# Reading a minibinder's interface with a glycosyltransferase

The starting design is a 67-residue minibinder with three helices, modelled against a putative glycosyltransferase from Enterobacteriaceae. All structures and changes in binding described here come from computation, and none has been measured.

Target sequence: MNRDKVTVLLPVYNCESYVDECIKSIRDQTYKNLEILIINDGSNDGSEHIILKHAKQDERIIYIHQPNRGLIETLNYGLDIATGKYIARIDADDVCLPNRIESQYLHMEATKADICGGNYYEINDSGDIIRKRFVPFDRVCMELSLVSRVPFAHPTVMFRNSFLIENNVRYRKNANVYAEDLELWCRLKNLGASFSNTKDFLIKYRVLNTSLSRLNKQKIFFDSMRFTTEYYIKHHEYLLGLLLNEGMAASLNPEEEEIVLSFIYKEILFKHNLSILYLLRKFKFKQAIKSLLRELKHYKYRKVIIGVTSESIL

Starting design: MSEEAYKLYKDLGRKLAKELEKAENYEEVIDYAEELFEEIEEEKNGNATEEDYLKFLEFFIEFVKEQ

Folding the sequences together gives this model.
């Protein structure tokens, strides 16, 4: 059953309120062959005490303490030292469901995907489930996703370690990169990575009162707009062919519907491809209009990005 | 499509594009779009088809691109 080692990568910074439950959820996984890599990024609260208590009870835990370096550098250090065939990320304020690692391991083995995620619950501060969240599952929708959004909830992801090593893939910390996960997904697809999601629910994602400033949210939004538009320009002919020739599942979840609608509207708006308007018949009219308005809100900004990107592609 | 419908859908598309330009939230634009759809239904005596709505959308998109 537990043939291959899976690394669970857990960065921790000042998470004393939640880290105990998080670590328990990892220790109690049905998949037993784990390397539990916990990197304390210079916490100054009770986080270290809690981690050390777990480490005394579980030999699979590798505890590393470092001065605060930030999330990206901490994740990259974890990727440098991870030894598992697969690397599963979890955030310290989230909770893994009992079958998460086994579910993702079996899925990666069956599909040969390089990156896997799945569905998740949202929970409040007290741990009560407030919402179910569904990710794209349909293969064509997975391929289309990066024209408009991330295909994964980042704390649900499992990486094939050999793909990361062979391609020297790490998170990038650039002066003006605020959407680091989206940048990574786009770069992985450009390197030929295979993406797949399981339909299983993998984690309880804690929705906390975020401290992100309005400016930081704006920077993340504009980065996301840039990355998705650049990805569209590079791949849109291939993606259009995929959509027209292979089609999509008869029933799509709401996330998948928005992915397809966003792609259709980009083809209409930027490539003047009115011949595909008939595809809108699959969708309810109010939904199609709402999606179109979303695409149109930033049309002029995307048009500038298209002009610059097209000049850069030789 | 009749000349009257063509002119109507073009006019409605322009109206929606102007509403989008000045709107602060999308619910206002959606509500206005639903009002304009009632005009399409009246033109077709309640028999509007997807092609009628798609032609209206085509004009709307063209006007937004011009702004």
């Amino acid at each position: 059953m537990n043939r291959d080692k899976v690394t669970v990568l857990l960065p921790v910074y000042n998470c004393e309120s939640y880290v105990d439950e998080c670590i328990k959820s990892i220790r109690d996984q049905t998949y037993k062959n784990l390397e539990i890599l916990i990197i304390n990024d210079g916490s100054n609260d009770g986080s270290e005490h809690i981690i050390l208590k777990h480490a005394k009870q579980d030999e699979r835990i590798i505890y590393i303490h470092q001065p605060n370096r930030g999330l990206i550098e901490t994740l990259n250090y974890g990727l440098d030292i991870a030894t598992g065939k697969y690397i599963a990320r979890i955030d310290a304020d989230d909770v893994c469901l009992p079958n998460r690692i086994e579910s993702q391991y079996l899925h990666m083995e069956a599909t040969k995907a390089d990156i896997c995620g799945g569905n998740y619950y949202e929970i409040n501060d007290s741990g009560d489930i407030i919402r179910k969240r569904f990710v794209p599952f349909d293969r064509v929708c997975m391929e289309l996703s990066l024209v408009s959004r991330v295909p994964f909830a980042h704390p649900t992801v499992m990486f094939r370690n050999s793909f990361l090593i062979e391609n020297n893939v790490r998170y990038r910390k650039n002066a003006n990169v605020y959407a680091e996960d989206l940048e990574l997904w786009c770069r992985l697809k450009n390197l030929g990575a295979s993406f797949s999601n399981t339909k299983d629910f993998l984690i309880k994602y804690r929705v906390l009162n975020t401290s992100l400033s309005r400016l930081n949210k704006q920077k993340i939004f504009f980065d996301s707009m840039r990355f998705t538009t650049e990805y569209y320009i590079k791949h849109h002919e291939y993606l259009l062919g995929l959509l027209l020739n292979e089609g999509m599942a008869a029933s799509l979840n709401p996330e998948e519907e928005e992915i397809v609608l966003s792609f259709i509207y980009k083809e209409i708006l930027f490539k003047h491809n009115l011949s595909i308007l008939y595809l809108l018949r699959k969708f309810k009219f109010k939904q199609a209009i709402k999606s179109l308005l979303r695409e149109l809100k930033h049309y002029k900004y995307r048009k500038v990005i298209i002009g610059v990107t097209s000049e850069s592609i030789l | 499509m009749s000349e009257e419908a063509y002119k109507l859908y073009k006019d409605l598309g322009r109206k929606l594009a102007k509403e989008l330009e000045k709107a602060e939230n999308y619910e206002e634009v959606i509500d206005y779009a639903e009002e304009l759809f009632e005009e399409i239904e009246e033109e077709k005596n309640g028999n509007a088809t997807e092609e009628d709505y798609l032609k209206f959308l085509e004009f709307f998109i063209e006007f937004v691109k011009e702004q």

The binder lies against helices near the target's C-terminus. Its Leu20, in helix 1, and Tyr26, Val29 and Ile30, in helix 2, gather around the target's Leu293. Helix 3 runs from the target's Arg281 past Phe285 and Ile289 to Leu292 and Leu296.

Residues numbered up to 67 belong to the binder, and those in the 200s to the target. Each round modifies the working design, the best so far, and is compared with it.

## Along helix 3

In the computational model, do Leu57→Lys, Glu58→Tyr and Lys65→Gln together tighten or loosen the complex?

Prediction: They loosen it. Beforehand, Leu57 rests on the target's Phe285 and Ile289, Glu58 touches Leu274, and Lys65 meets Leu269 and hydrogen-bonds to His272. The variant cannot be placed reliably on the target. Putting a charged lysine against hydrophobic side chains is a plausible cause, but the three effects cannot be separated. The starting design stays.

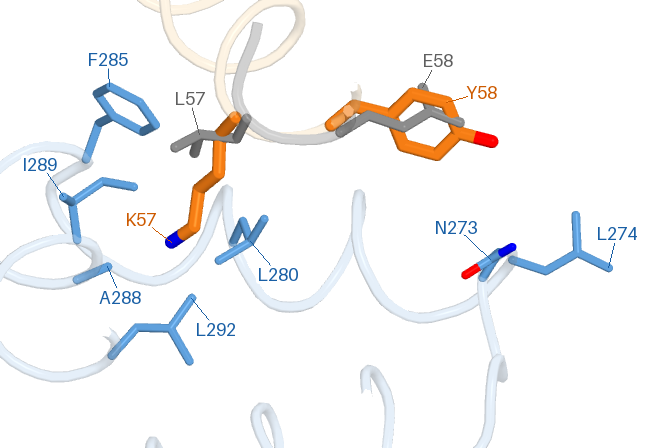
Leu57→Lys and Glu58→Tyr near the target's Leu274, Phe285 and Ile289, with old side chains gray, new ones orange and target residues blue. Throughout, dashed lines are the polar contacts of just the one model drawn; only those that persist from model to model count as bonds in the text.

Should Glu51→Ser be avoided?

Prediction: Not necessarily; it is roughly neutral. Glu51 forms a salt bridge with the target's Arg281, which uncharged serine cannot do. The bridge may be dispensable because Glu50 also pairs with that arginine, though the variant's position on the target is uncertain. Glu51 stays.

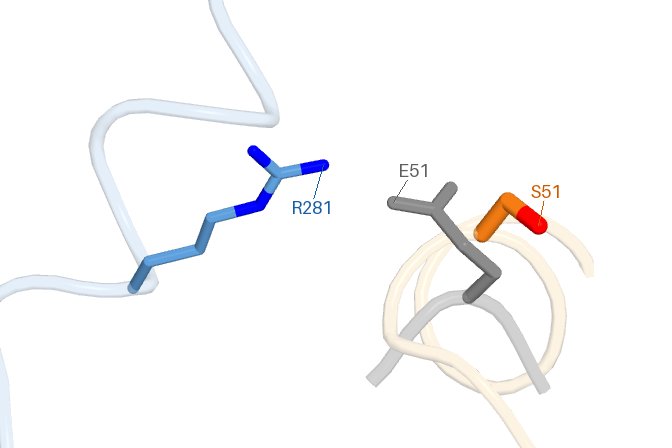
Glu51→Ser beside the target's Arg281.

Does Glu50→Asp damage the interface?

Prediction: No, it likely benefits binding. Aspartate, one carbon shorter, preserves both the packing and the salt bridge with the target's Arg281. Elsewhere, Leu54 gains contact with Leu277 while Leu20 loses Leu296. The shorter acid may let the binder settle differently, although the contacts give no clear explanation. Asp50 enters the working design.

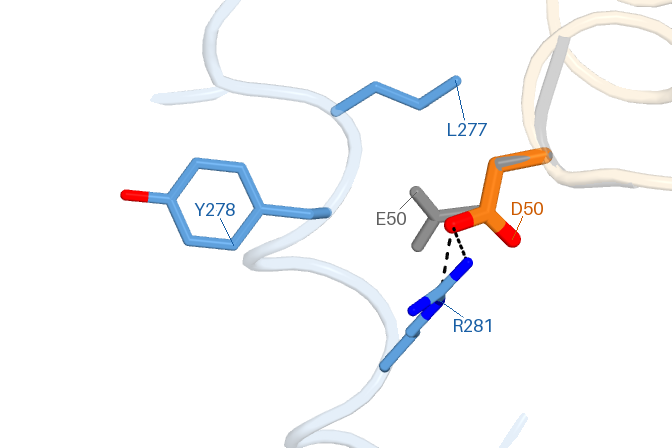
Glu50→Asp near the target's Leu277, Tyr278 and Arg281, with the old binder laid onto the new pose.

## Facing Phe285 and Arg281

Glu34→Trp: keep or toss, for modelled binding?

Prediction: Toss; binding worsens. Glu34, in helix 2, only grazes the target's Phe285. Tryptophan could in principle offer that ring an aromatic partner, but the model finds no dependable arrangement for the complex. The bulky indole may not fit here.

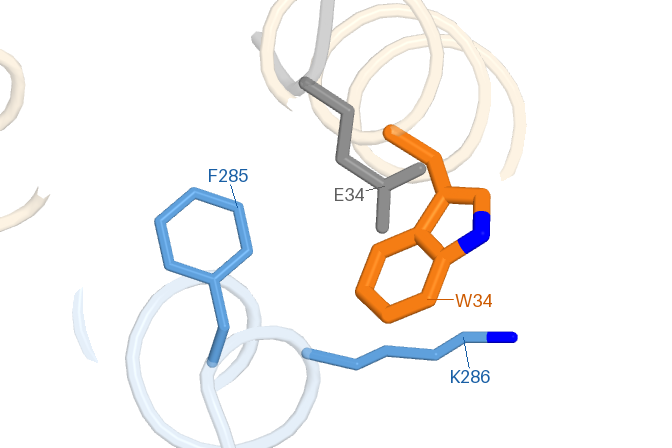
Glu34→Trp next to the target's Phe285 and Lys286.

Is the modelled complex tighter or looser with Ala33→Arg, Glu34→Val and Asp50→Gln?

Prediction: Looser. Ala33 and Glu34 lie at the edge of the target's Phe285, and Asp50 pairs with Arg281. The substitutions bring a long cation toward a hydrophobic surface and remove two acids, one of them salt-bridged. Any of these could matter, and the variant's placement is too doubtful to say which. All three are dropped.

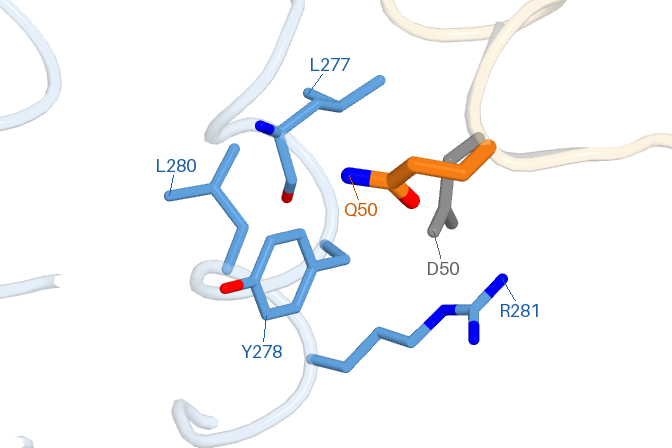
Asp50→Gln near the target's Leu277 and Arg281, with the variant laid onto the earlier design's pose.

## Helix 1 and the hydrophobic face

Should the combination of Arg14→Lys, Leu20→Phe and Leu54→Ile be avoided?

Prediction: No, it boosts binding. Leu20 reaches only the target's Leu293, whereas the larger Phe20 spreads across Leu293, Leu296 and Lys297. Ile54 touches Leu277 as leucine did, and neither residue at position 14 holds a contact with the target. The broader coverage by Phe20 is a reasonable explanation, though it is not tested alone. All three carry forward.

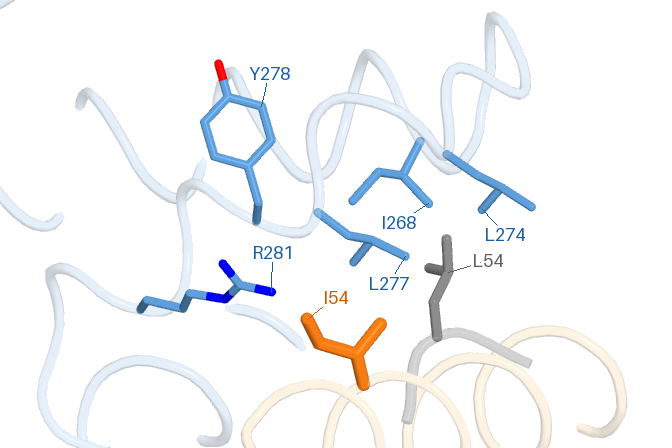
Leu54→Ile among the target's Leu274, Leu277, Tyr278 and Arg281.

Does the interface suffer from Ala33→Met?

Prediction: No, binding likely holds. Ala33, in helix 2, brushes the target's Phe285 and Ile289, while methionine settles against Ile289. Lys65 also gains a hydrogen bond to the backbone of Leu269, but Glu58 loses contact with Leu277. These changes may offset each other, and the working design retains alanine.

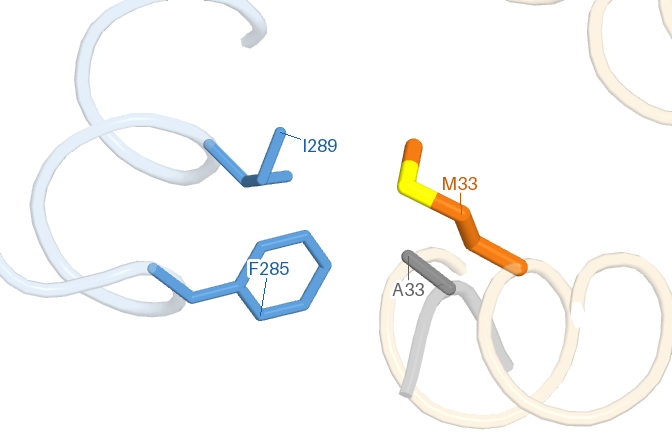
Ala33→Met beside the target's Phe285 and Ile289.

Lys14→Arg: keep or toss?

Prediction: Either; binding is about the same. This reversal in helix 1 exchanges two positive side chains, neither with a lasting target contact. It suggests that the earlier gain came from position 20, position 54 or both. Lys14 remains.

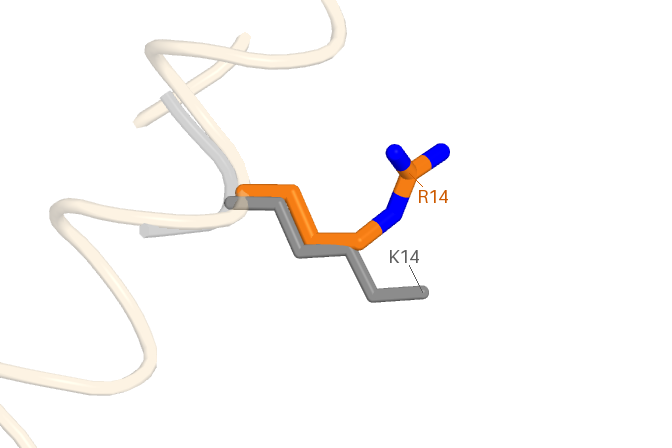
Lys14→Arg, with no target residue close enough to be drawn.

## The inward side of helix 3

Does Ile61→Tyr tighten or loosen the computed complex?

Prediction: It loosens the complex greatly. Ile61 sits against the target's Leu292, a pairing of two aliphatic side chains. With tyrosine, the binder has no convincing position on the target. A long, rigid ring ending in a hydroxyl may be too large or too polar for this spot. Ile61 stays.

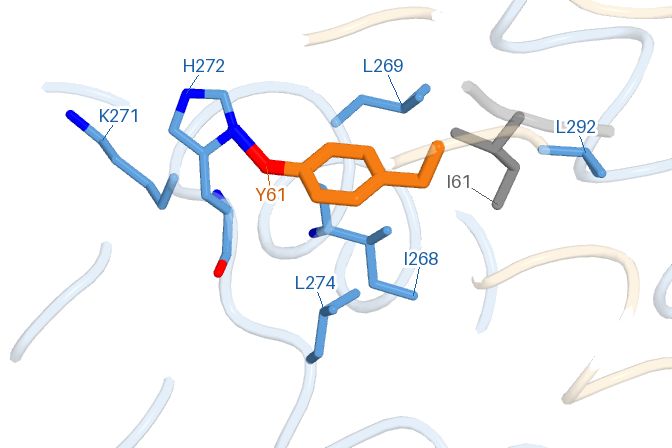
Ile61→Tyr near the target's Ile268, Leu269, His272 and Leu292.

Is Tyr53→Phe one to avoid?

Prediction: No, it strengthens binding. Tyr53 touched the target's Phe285 in the starting design but has no consistent contact in the working design. Phe53 nestles against Phe285 and Ile289, and Leu57 regains contact with Ile289. Removing the hydroxyl probably lets the ring enter this hydrophobic patch without burying a polar group. Phe53 is adopted.

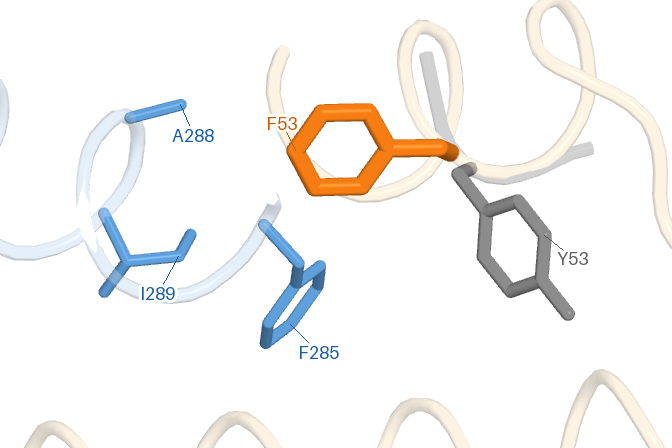
Tyr53→Phe by the target's Phe285, Ala288 and Ile289.

## Helix 2 and the charged rim

Do Val29→Ile, Glu34→Asp and Asp50→Ala damage the interface?

Prediction: Yes, binding likely suffers. Ile29 maintains valine's contact with the target's Leu293. Glu34 by now leans on Phe285, a contact the shorter aspartate loses. Ala50 still touches Arg281 but offers no opposite charge. A new hydrogen bond from Tyr26 to Arg294 is apparently not enough to compensate. No single substitution can be blamed, and none is retained.

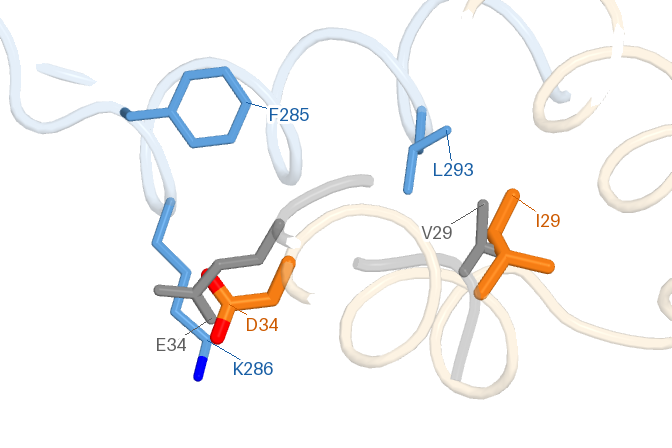
Glu34→Asp and Val29→Ile near the target's Phe285, Lys286 and Leu293.

Ala23→Asn, Tyr26→Glu and Ile30→Ala: keep or toss?

Prediction: Keep; binding improves. Position 23, in a loop, stays out of steady contact. Tyr26 lay against the target's Leu293 and Lys297, whereas Glu26 packs and forms a salt bridge with Arg294. Ala30 still touches Lys286 and Lys290, and the binder's Glu27 and Asp31 both gain salt bridges to Lys286.

The smaller side chain at position 30 may let these acids approach the target's positive rim. The gain belongs to the group, however, and all three join the working design.

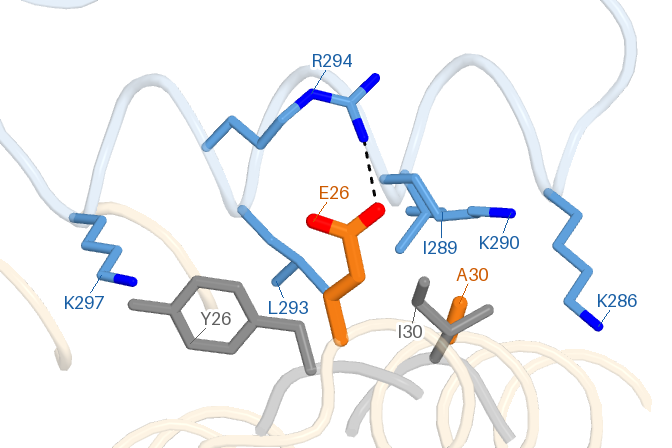
Ile30→Ala and Tyr26→Glu facing the target's Lys286, Lys290, Leu293 and Arg294.

In the model, does Asp31→Tyr tighten or loosen the complex?

Prediction: It loosens it. Asp31's salt bridge to the target's Lys286 disappears, tyrosine finds no stable contact in its place, and Ala30 also loses touch with Lys286. This isolated change supports the inference that a negative charge suits position 31. Asp31 stays.

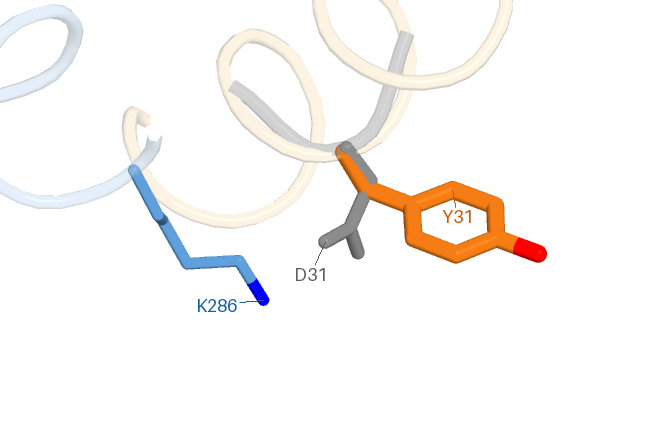
Asp31→Tyr beside the target's Lys286.

Should Glu41→Asn be avoided?

Prediction: Not necessarily; binding barely changes. Neither side chain at this helix 2 position engages the target consistently, so the lost charge probably has no partner to miss. Glu41 remains.

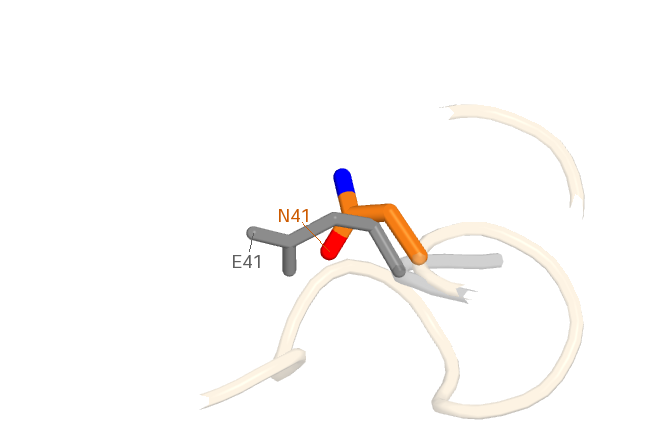
Glu41→Asn, with no target residue near enough to be drawn.

## What this target wants from a binder

The best design overall carries Arg14→Lys, Leu20→Phe, Ala23→Asn, Tyr26→Glu, Ile30→Ala, Glu50→Asp, Tyr53→Phe and Leu54→Ile. It is predicted to bind far better than the starting design, and its interface is modelled with confidence.

Final design: MSEEAYKLYKDLGKKLAKEFEKNENEEEVADYAEELFEEIEEEKNGNATDEDFIKFLEFFIEFVKEQ

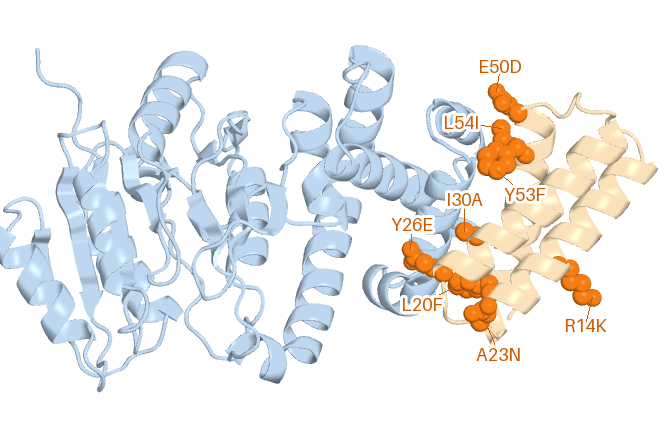
The whole final complex, with the target pale blue, the binder pale orange and side chains that differ from the start as orange spheres.

The predictions favor a hydrophobic center. The binder's Phe53 covers the target's Leu280, Phe285 and Ile289, supported by Phe37 and Ala33. Phe20, Val29, Phe60, Ile61 and Val64 share the surface formed by Leu292, Leu293 and Leu296, while Ile54 meets Leu277. Several of these positions were never varied, so their importance is inferred from contacts alone.

Around that center, the predictions favor acids facing the target's basic residues: Asp50 with Arg281, Glu26 with Arg294, Glu27 with Lys286 and Lys290, and Asp31 with Lys286. A small residue at position 30 fits this arrangement, as does glutamate at 34, reaching Phe285 and Lys286. Positions 14 and 41 tolerate the changes tried.

The predictions argue against tyrosine at 31, 53 and especially 61, and against tryptophan at 34. More tentatively, since the evidence comes from combined substitutions, they discourage positive charges at 33 or 57, against the hydrophobic patch, and removing the acid at 50.